# Mutations in a minibinder against a PIN domain protein from Moorella

Target, a PIN domain protein from Moorella: MDAVVDASAILCAYFPDELSSKAKKLMLDYALGRTNLFGPRLLALELINACLVASRRRRINDEVFIKTAKEITALQIAWIDVEQEAERIFSLSRKYQISAYDTAYIAAAQIKGCELFTADQRLHNAVKKDLKFVRLLSEYP

Starting binder: DDEEDEIFDELIDILIQLKSRLKKYEKNNDNDSKKKAEKFIREIDVVLEGDDPGFLFIKLIRIIAKFRKNFKEKD

Structure prediction before any mutation:
């Protein structure tokens, strides 16, 4: 299947989290070619930043988090170009009161015609009544 | 944790199967392909014999994905 993912969904696979089992299943399906991963280009930078933030919070050796960041950024995510979607991003951002960065993931999913999996409860709550293709990672089959 | 154990077991089984396929590939191909397969078998062995649980999942995902890029394109 095809899926758009945000940084929160991927990072649950590599850092201890209550959603760790679902995130690991997603990454297993990716490794086996059962699931193709998509995202806007900003995802790559968000993944690096999340590793940096995790390194600072845990006070663990930087070598550990640098290795994690290298492995995560080596994932073969297919990039969806959302730069030309200004009107869509503006409209959705205003309607749901979410950032343009959050909306970039929604726009990528609309363009690809697939679901968006997120571990971000605030994002899901903001759109779940209207945008059924935005799914919680806990709902990953 | 039972789901995580099942996922790890599946990944380990896949690596064992990939190693077996690489040994067959090694026997049936030229020297450059043989060297590529030997290097990858060693990478698999390092992961399977390692005892670093903090990085095991990341290494399993990366090596399986690397195999698909380097070998599955011909299948």
């Amino acid at each position: 299947m095809d899926a758009v993912v945000d940084a929160s969904a991927i990072l649950c696979a590599y850092f201890p989290d209550e959603l760790s089992s679902k995130a690991k299943k997603l990454m297993l399906d990716y490794a086996l070619g059962r699931t193709n991963l998509f995202g806007p280009r900003l995802l790559a930078l968000e993944l690096i930043n999340a590793c940096l933030v995790a390194s600072r919070r845990r006070r663990i050796n930087d070598e550990v988090f640098i290795k994690t960041a290298k492995e995560i950024t080596a994932l073969q995510i297919a990039w969806i170009d959302v730069e030309q979607e200004a009107e869509r991003i503006f409209s959705l951002s205003r309607k749901y009161q979410i950032s343009a960065y959050d909306t970039a993931y929604i726009a990528a999913a609309q363009i690809k015609g697939c679901e968006l999996f997120t571990a971000d409860q605030r994002l899901h709550n903001a759109v779940k009544k209207d945008l059924k293709f935005v799914r919680l990672l806990s709902e990953y089959p | 944790d039972d789901e995580e154990d099942e996922i790890f077991d599946e990944l380990i089984d896949i690596l064992i199967q990939l190693k077996s396929r690489l040994k067959k590939y090694e026997k049936n191909n030229d020297n450059d392909s043989k060297k590529k397969a030997e290097k990858f078998i060693r990478e698999i062995d390092v992961v399977l014999e390692g005892d670093d649980p903090g990085f095991l999942f990341i290494k399993l995902i990366r090596i399986i994905a690397k195999f698909r890029k380097n070998f599955k394109e011909k299948d």

All structures and binding effects described here were computed, and none was measured.

## Binder helices 1 and 3

The Glu4Arg + Phe57Leu mutant was predicted to lose affinity relative to the starting binder. Glu4 had rested against target Ser21 and Lys24, and Phe57 against target Ala13, Tyr14, Lys24 and Met27. The mutant could not be placed reliably, so its contacts were unknown. A positive charge near target Lys24 or the loss of a broad aromatic ring could each have been responsible.

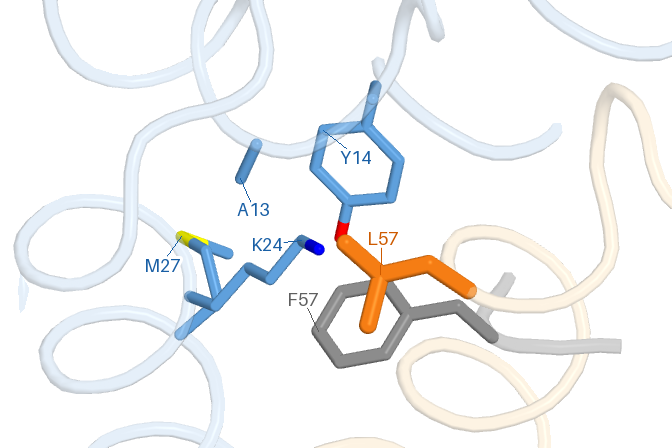
Phe57Leu beside target Ala13, Tyr14, Lys24 and Met27, with the old side chain gray, the new one orange and target residues blue. In every panel, a dashed line is a polar contact in that particular model; the description keeps to bonds found in a majority of the models.

On prediction, Glu10Gln + Gly54Gln made binding stronger, and this mutant became the baseline. Gln10 gave up the glutamate's salt bridge to target Arg34 and only grazed target Leu28. Gln54 brushed target Val64, where glycine had made no lasting contact. These contacts hardly explained the gain, although replacing glycine may have steadied helix 3.

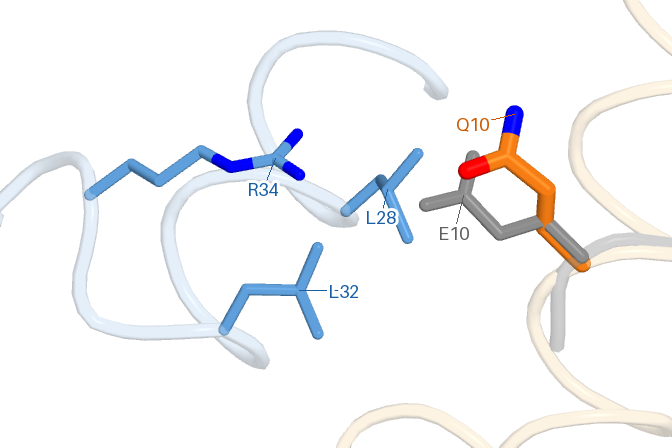
Glu10Gln with target Leu28, Leu32 and Arg34.

The computed outcome for Asp1Asn + Arg62Asp + Ala65Asp was essentially no change, and the baseline was kept. Asn1 hydrogen-bonded to target Ser21, and Asp65 to target Tyr30 and Gln76. Asp62, however, replaced the arginine's salt bridge to target Glu71 with a close approach of like charges. The new hydrogen bonds may have offset that repulsion.

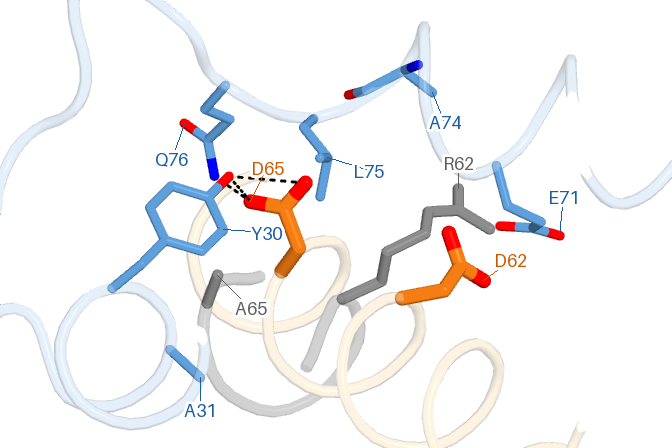
Ala65Asp and Arg62Asp near target Tyr30, Glu71 and Gln76.

Modelling of Gln10Met + Ile58Leu indicated impaired binding. Met10 lay more fully against target Leu28, and Leu58 retained the isoleucine's contacts with target Tyr14, Glu71 and Ile72. Binder Ile14 lost touch with target Leu32, which may have contributed, but neither mutation could be singled out.

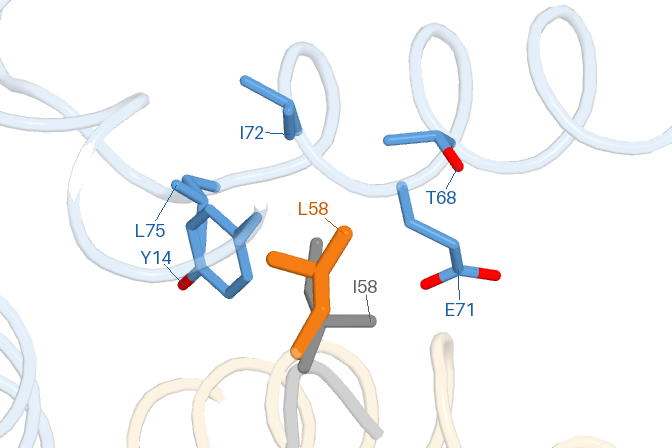
Ile58Leu with target Tyr14, Glu71 and Ile72.

## Helix 3 and the surrounding surface

The binder bearing Lys59Asn + Asn70Asp was predicted to engage the target more tightly, and it became the baseline. Lys59 had only skimmed target Glu71, and neither new side chain made a persistent contact. Binder Phe57 gained contact with target Ala13, while binder Asp52 lost its salt bridge to target Lys67 and binder Ile58 left target Ile72. Any benefit was presumably indirect.

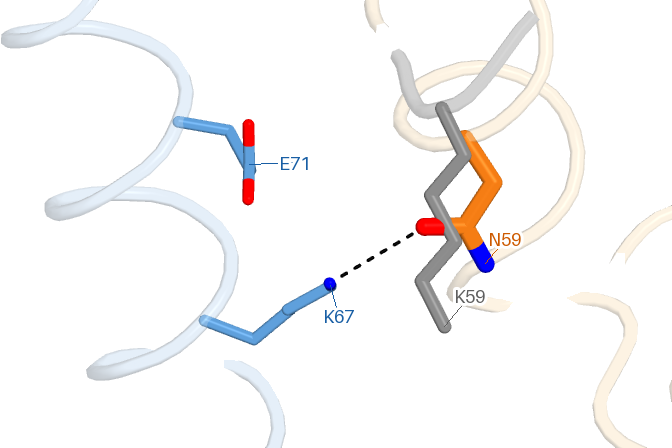
Lys59Asn near target Lys67 and Glu71.

Introducing Glu3Tyr + Glu4His + Ile58Thr decreased the predicted affinity. Both glutamates had touched target Ser21, with Glu4 also reaching target Ser20 and Lys24, whereas Tyr3 and His4 held no stable contact. Binder Phe8 also parted from target Lys24. The smaller, more polar Thr58 kept target Tyr14 and Glu71 but lost Thr68, so both helices had surrendered some packing.

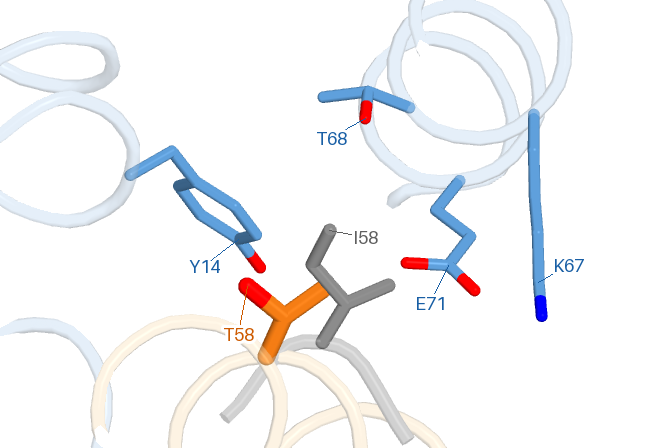
Ile58Thr with target Tyr14, Thr68 and Glu71.

The Glu49Lys mutant roughly kept its predicted affinity and was not carried forward. Neither side chain at this helix 2 position engaged the target, which probably explained why a charge reversal was tolerated. New contacts from binder Ala65 and Lys69 to target Gln76 brought no evident advantage.

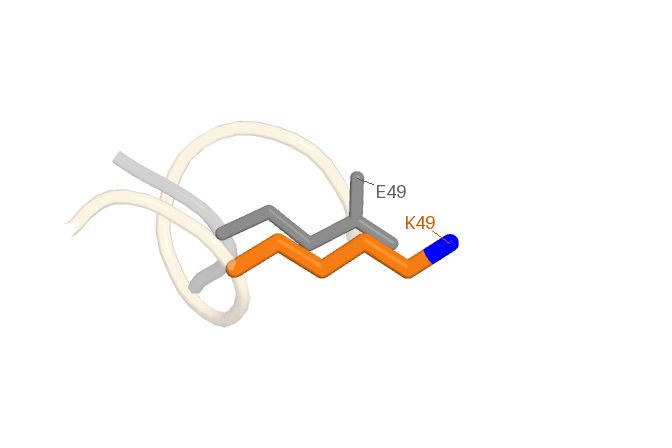
Glu49Lys, with no target residue close enough to be shown.

According to the prediction, Lys66Arg + Arg68Ser made binding weaker. Position 66 remained in marginal contact with target Gln76. The long Arg68 side chain had lain across target Leu32 and Gly33, and serine traded this for a hydrogen bond to the backbone of target Ala31. That bond probably did not repay the lost coverage, and binder Phe57 also drew away from target Ala13.

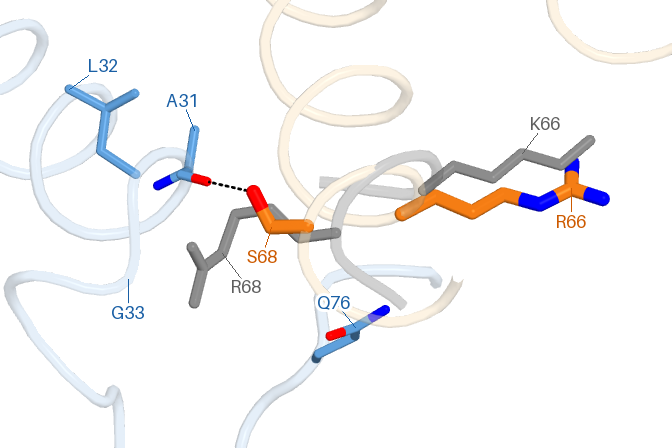
Arg68Ser and Lys66Arg near target Ala31, Leu32, Gly33 and Gln76.

## The hydrophobic centre and its margins

For Leu11Gln + Ile61Val, the computed outcome against the baseline was a loss. Leu11 had been seated on target Leu28, which the polar glutamine scarcely reached, while the smaller Val61 still met target Met27, Tyr30 and Ala31. Binder residues 3, 4 and 7 shed contacts with target Ser21 or Lys24. Binder Gln54 gained hydrogen bonds to target Lys24 and the backbone of Ala13 and Tyr14, but these apparently could not replace the packing.

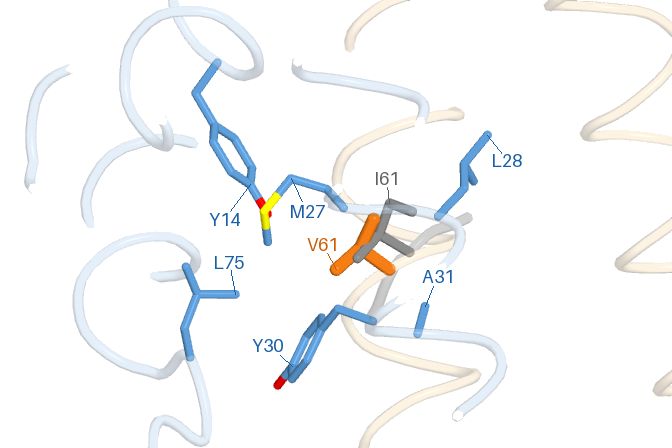
Ile61Val among target Met27, Tyr30 and Ala31.

The model for Glu3Lys + Ile7Leu pointed to poorer binding. Lys3 lost the glutamate's contact with target Ser21, and Leu7 kept target Lys24 and Leu28 but no longer reached Lys25. Contacts from binder Phe8 to target Lys24 and binder Phe57 to target Met27 also disappeared. Leucine's different branching may have fitted less well, or the added positive charge may have been unwelcome near the target's lysines.

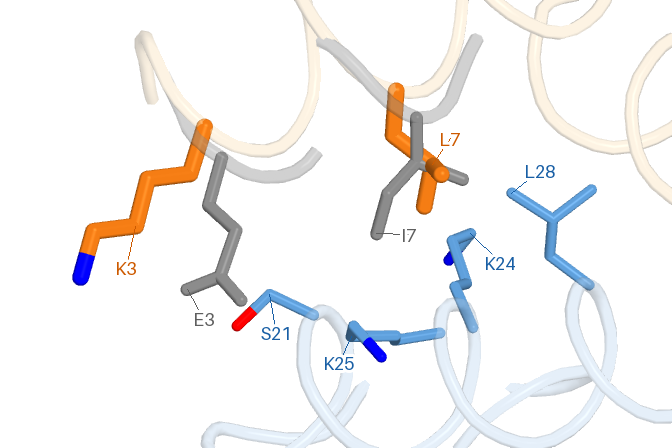
Ile7Leu and Glu3Lys with target Ser21, Lys24, Lys25 and Leu28.

With Gln17Asn + Phe55Leu + Ile58Val, the binder was expected to hold the target more tightly, and all three mutations entered the baseline. Position 17 stayed off the interface. Leu55 preserved the contacts with target Val64 and Lys67, and Val58 those with target Tyr14, Thr68 and Glu71. Smaller hydrophobic side chains may have let helix 3 settle more comfortably, but the unchanged contacts did not establish a cause.

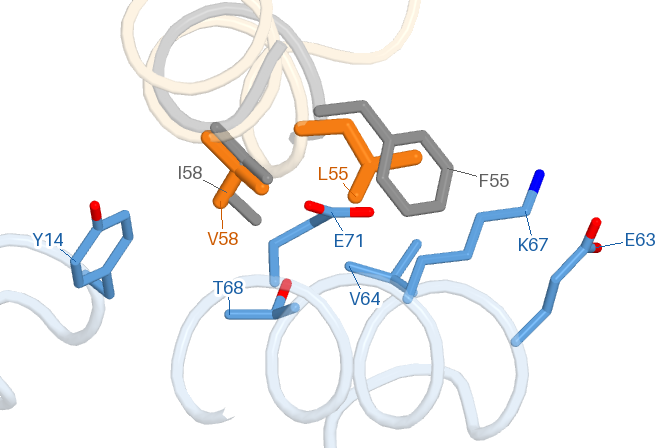
Ile58Val and Phe55Leu with target Tyr14, Val64, Lys67, Thr68 and Glu71.

Introducing Glu3Phe + Val58Ala + Ala65Glu sharply reduced the predicted affinity. Phe3 touched target Ser21 without the glutamate's hydrogen bond, and binder Glu4 lost contacts with target Ser20 and Ser21. Ala58 fell short of target Thr68, while Glu65 added a hydrogen bond to target Tyr30. Alanine may have been too small at position 58, although its effect was not isolated.

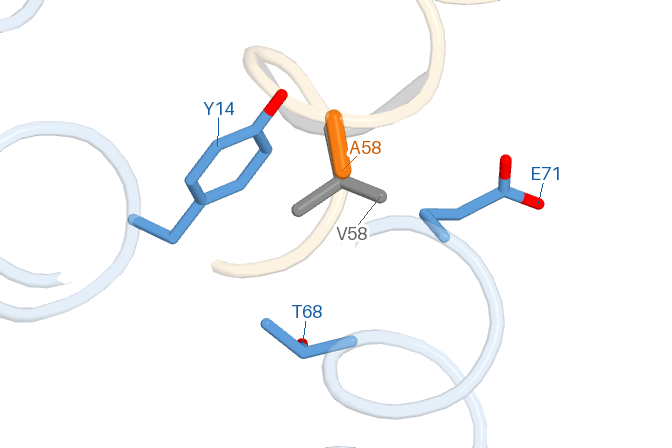
Val58Ala with target Tyr14, Thr68 and Glu71.

The Leu55Val + Arg62Trp + Ile64Leu mutant also lost a great deal of predicted affinity. Val55 retained target Val64 but not Lys67, Trp62 lay against target Glu71 with no salt bridge, and Leu64 stayed on target Ala31. The lost charge pair and the shorter reach at position 55 were plausible causes. New hydrogen bonds from binder Gln54 to the target Tyr14 backbone and binder Asn59 to target Lys67 did not compensate.

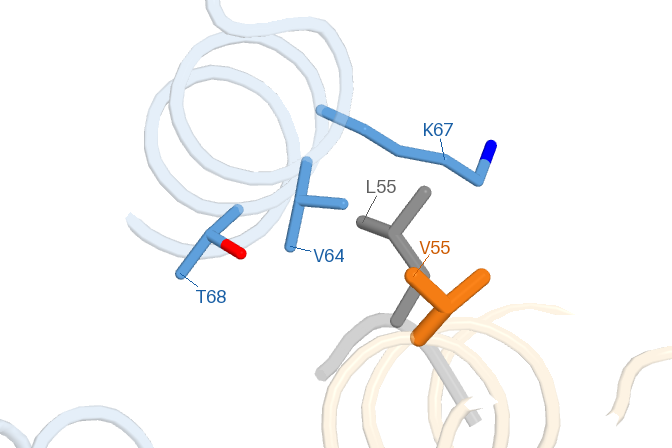
Leu55Val near target Val64, Lys67 and Thr68.

## The start of helix 1 and the middle of helix 3

On prediction, Glu4Ile alone made binding stronger, and it joined the baseline. Glu4 had formed a hydrogen bond with target Ser20 and a salt bridge with target Lys24. Isoleucine gave up both but still covered target Ser20, Ser21 and Lys24. Nonpolar packing, including against the lysine's hydrocarbon stem, was probably worth more here than polar interactions that compete with water.

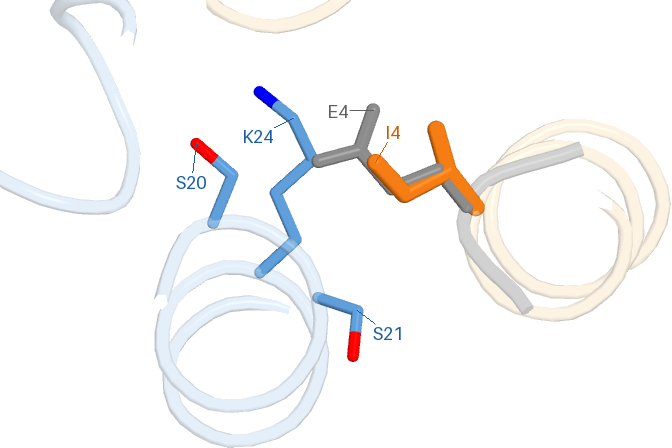
Glu4Ile with target Ser20, Ser21 and Lys24.

The computed outcome for Glu3Pro + Ile61Met was a large loss. Pro3 made only glancing contact with target Ser21, where glutamate had hydrogen-bonded. The longer Met61 added target Tyr14 to its neighbours Met27, Tyr30 and Ala31. Meanwhile, binder Ile4, Gln54 and Phe57 lost target Lys24, Val64 and Met27, respectively. Methionine may have crowded the centre, or proline may have altered the start of helix 1.

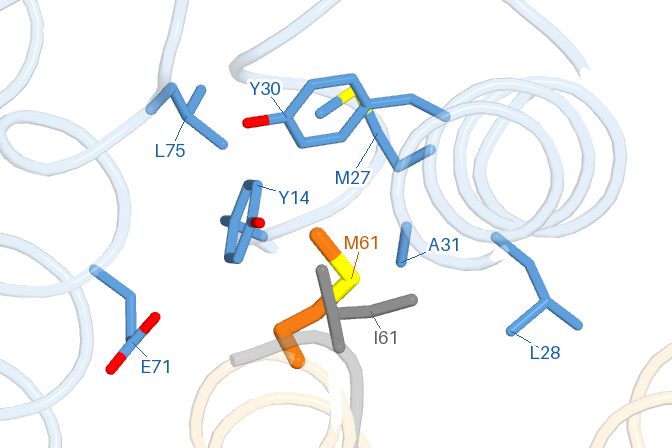
Ile61Met among target Tyr14, Met27, Tyr30 and Ala31.

Modelling of Arg62Glu showed weakened binding, and the baseline stood. Glu62 formed a salt bridge with target Lys67, but it lost the arginine's bridge to target Glu71 and placed a negative charge beside that residue. This single mutation suggested that charge complementarity with target Glu71 mattered, consistent with the idea that other mutations had masked a cost of Arg62Asp.

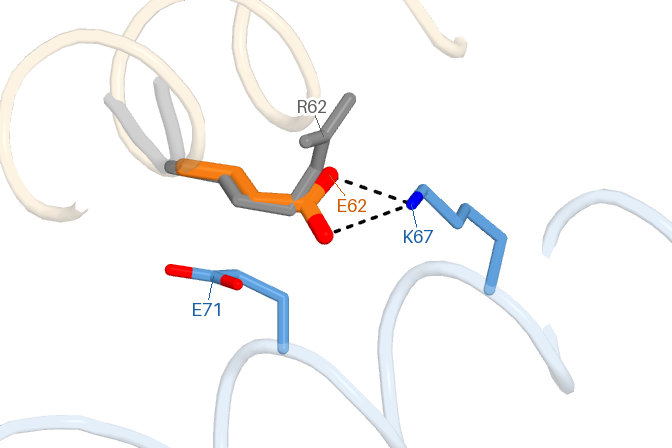
Arg62Glu with target Lys67 and Glu71.

## The resulting interface

The best design combined Glu4Ile, Glu10Gln, Gln17Asn, Gly54Gln, Phe55Leu, Ile58Val, Lys59Asn and Asn70Asp. It was predicted to bind far better than the starting binder, and its interface was modelled with confidence.

Final binder: DDEIDEIFDQLIDILINLKSRLKKYEKNNDNDSKKKAEKFIREIDVVLEGDDPQLLFVNLIRIIAKFRKDFKEKD

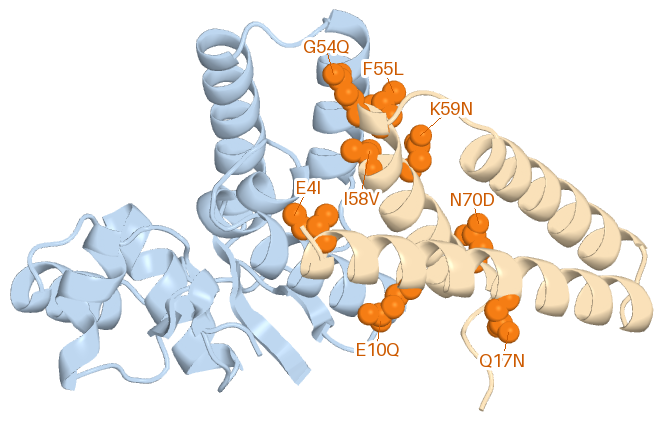
The final complex, with the target pale blue, the binder pale orange and side chains that differ from the start as orange spheres.

The predictions favored a largely hydrophobic face built from binder helices 1 and 3. On helix 1, this comprised Ile4, Ile7, Phe8, Leu11 and Ile14, covering the target from Ser20 to Leu32. On helix 3, it comprised Phe57 against target Ala13, Tyr14, Lys24 and Met27, Ile61 and Ile64 around target Ala31, and Leu55 against target Val64 and Lys67. A compact, branched, nonpolar valine suited position 58, beside target Tyr14 and Thr68. At the margins, the favored designs kept Glu3 hydrogen-bonded to target Ser21, a positive Arg62 paired with target Glu71, and the long Arg68 over target Leu32 and Gly33.

The firmest preferences, each supported by a single mutation, were for isoleucine over glutamate at position 4 and for arginine over glutamate at position 62. More tentatively, because the mutations came in combination, the predictions argued against replacing Glu3, Ile7, Phe57 or Ile61, shortening Leu55 or Arg68, making position 11 polar, or placing alanine, threonine or leucine at position 58. They gave little support to trading close packing for additional hydrogen bonds.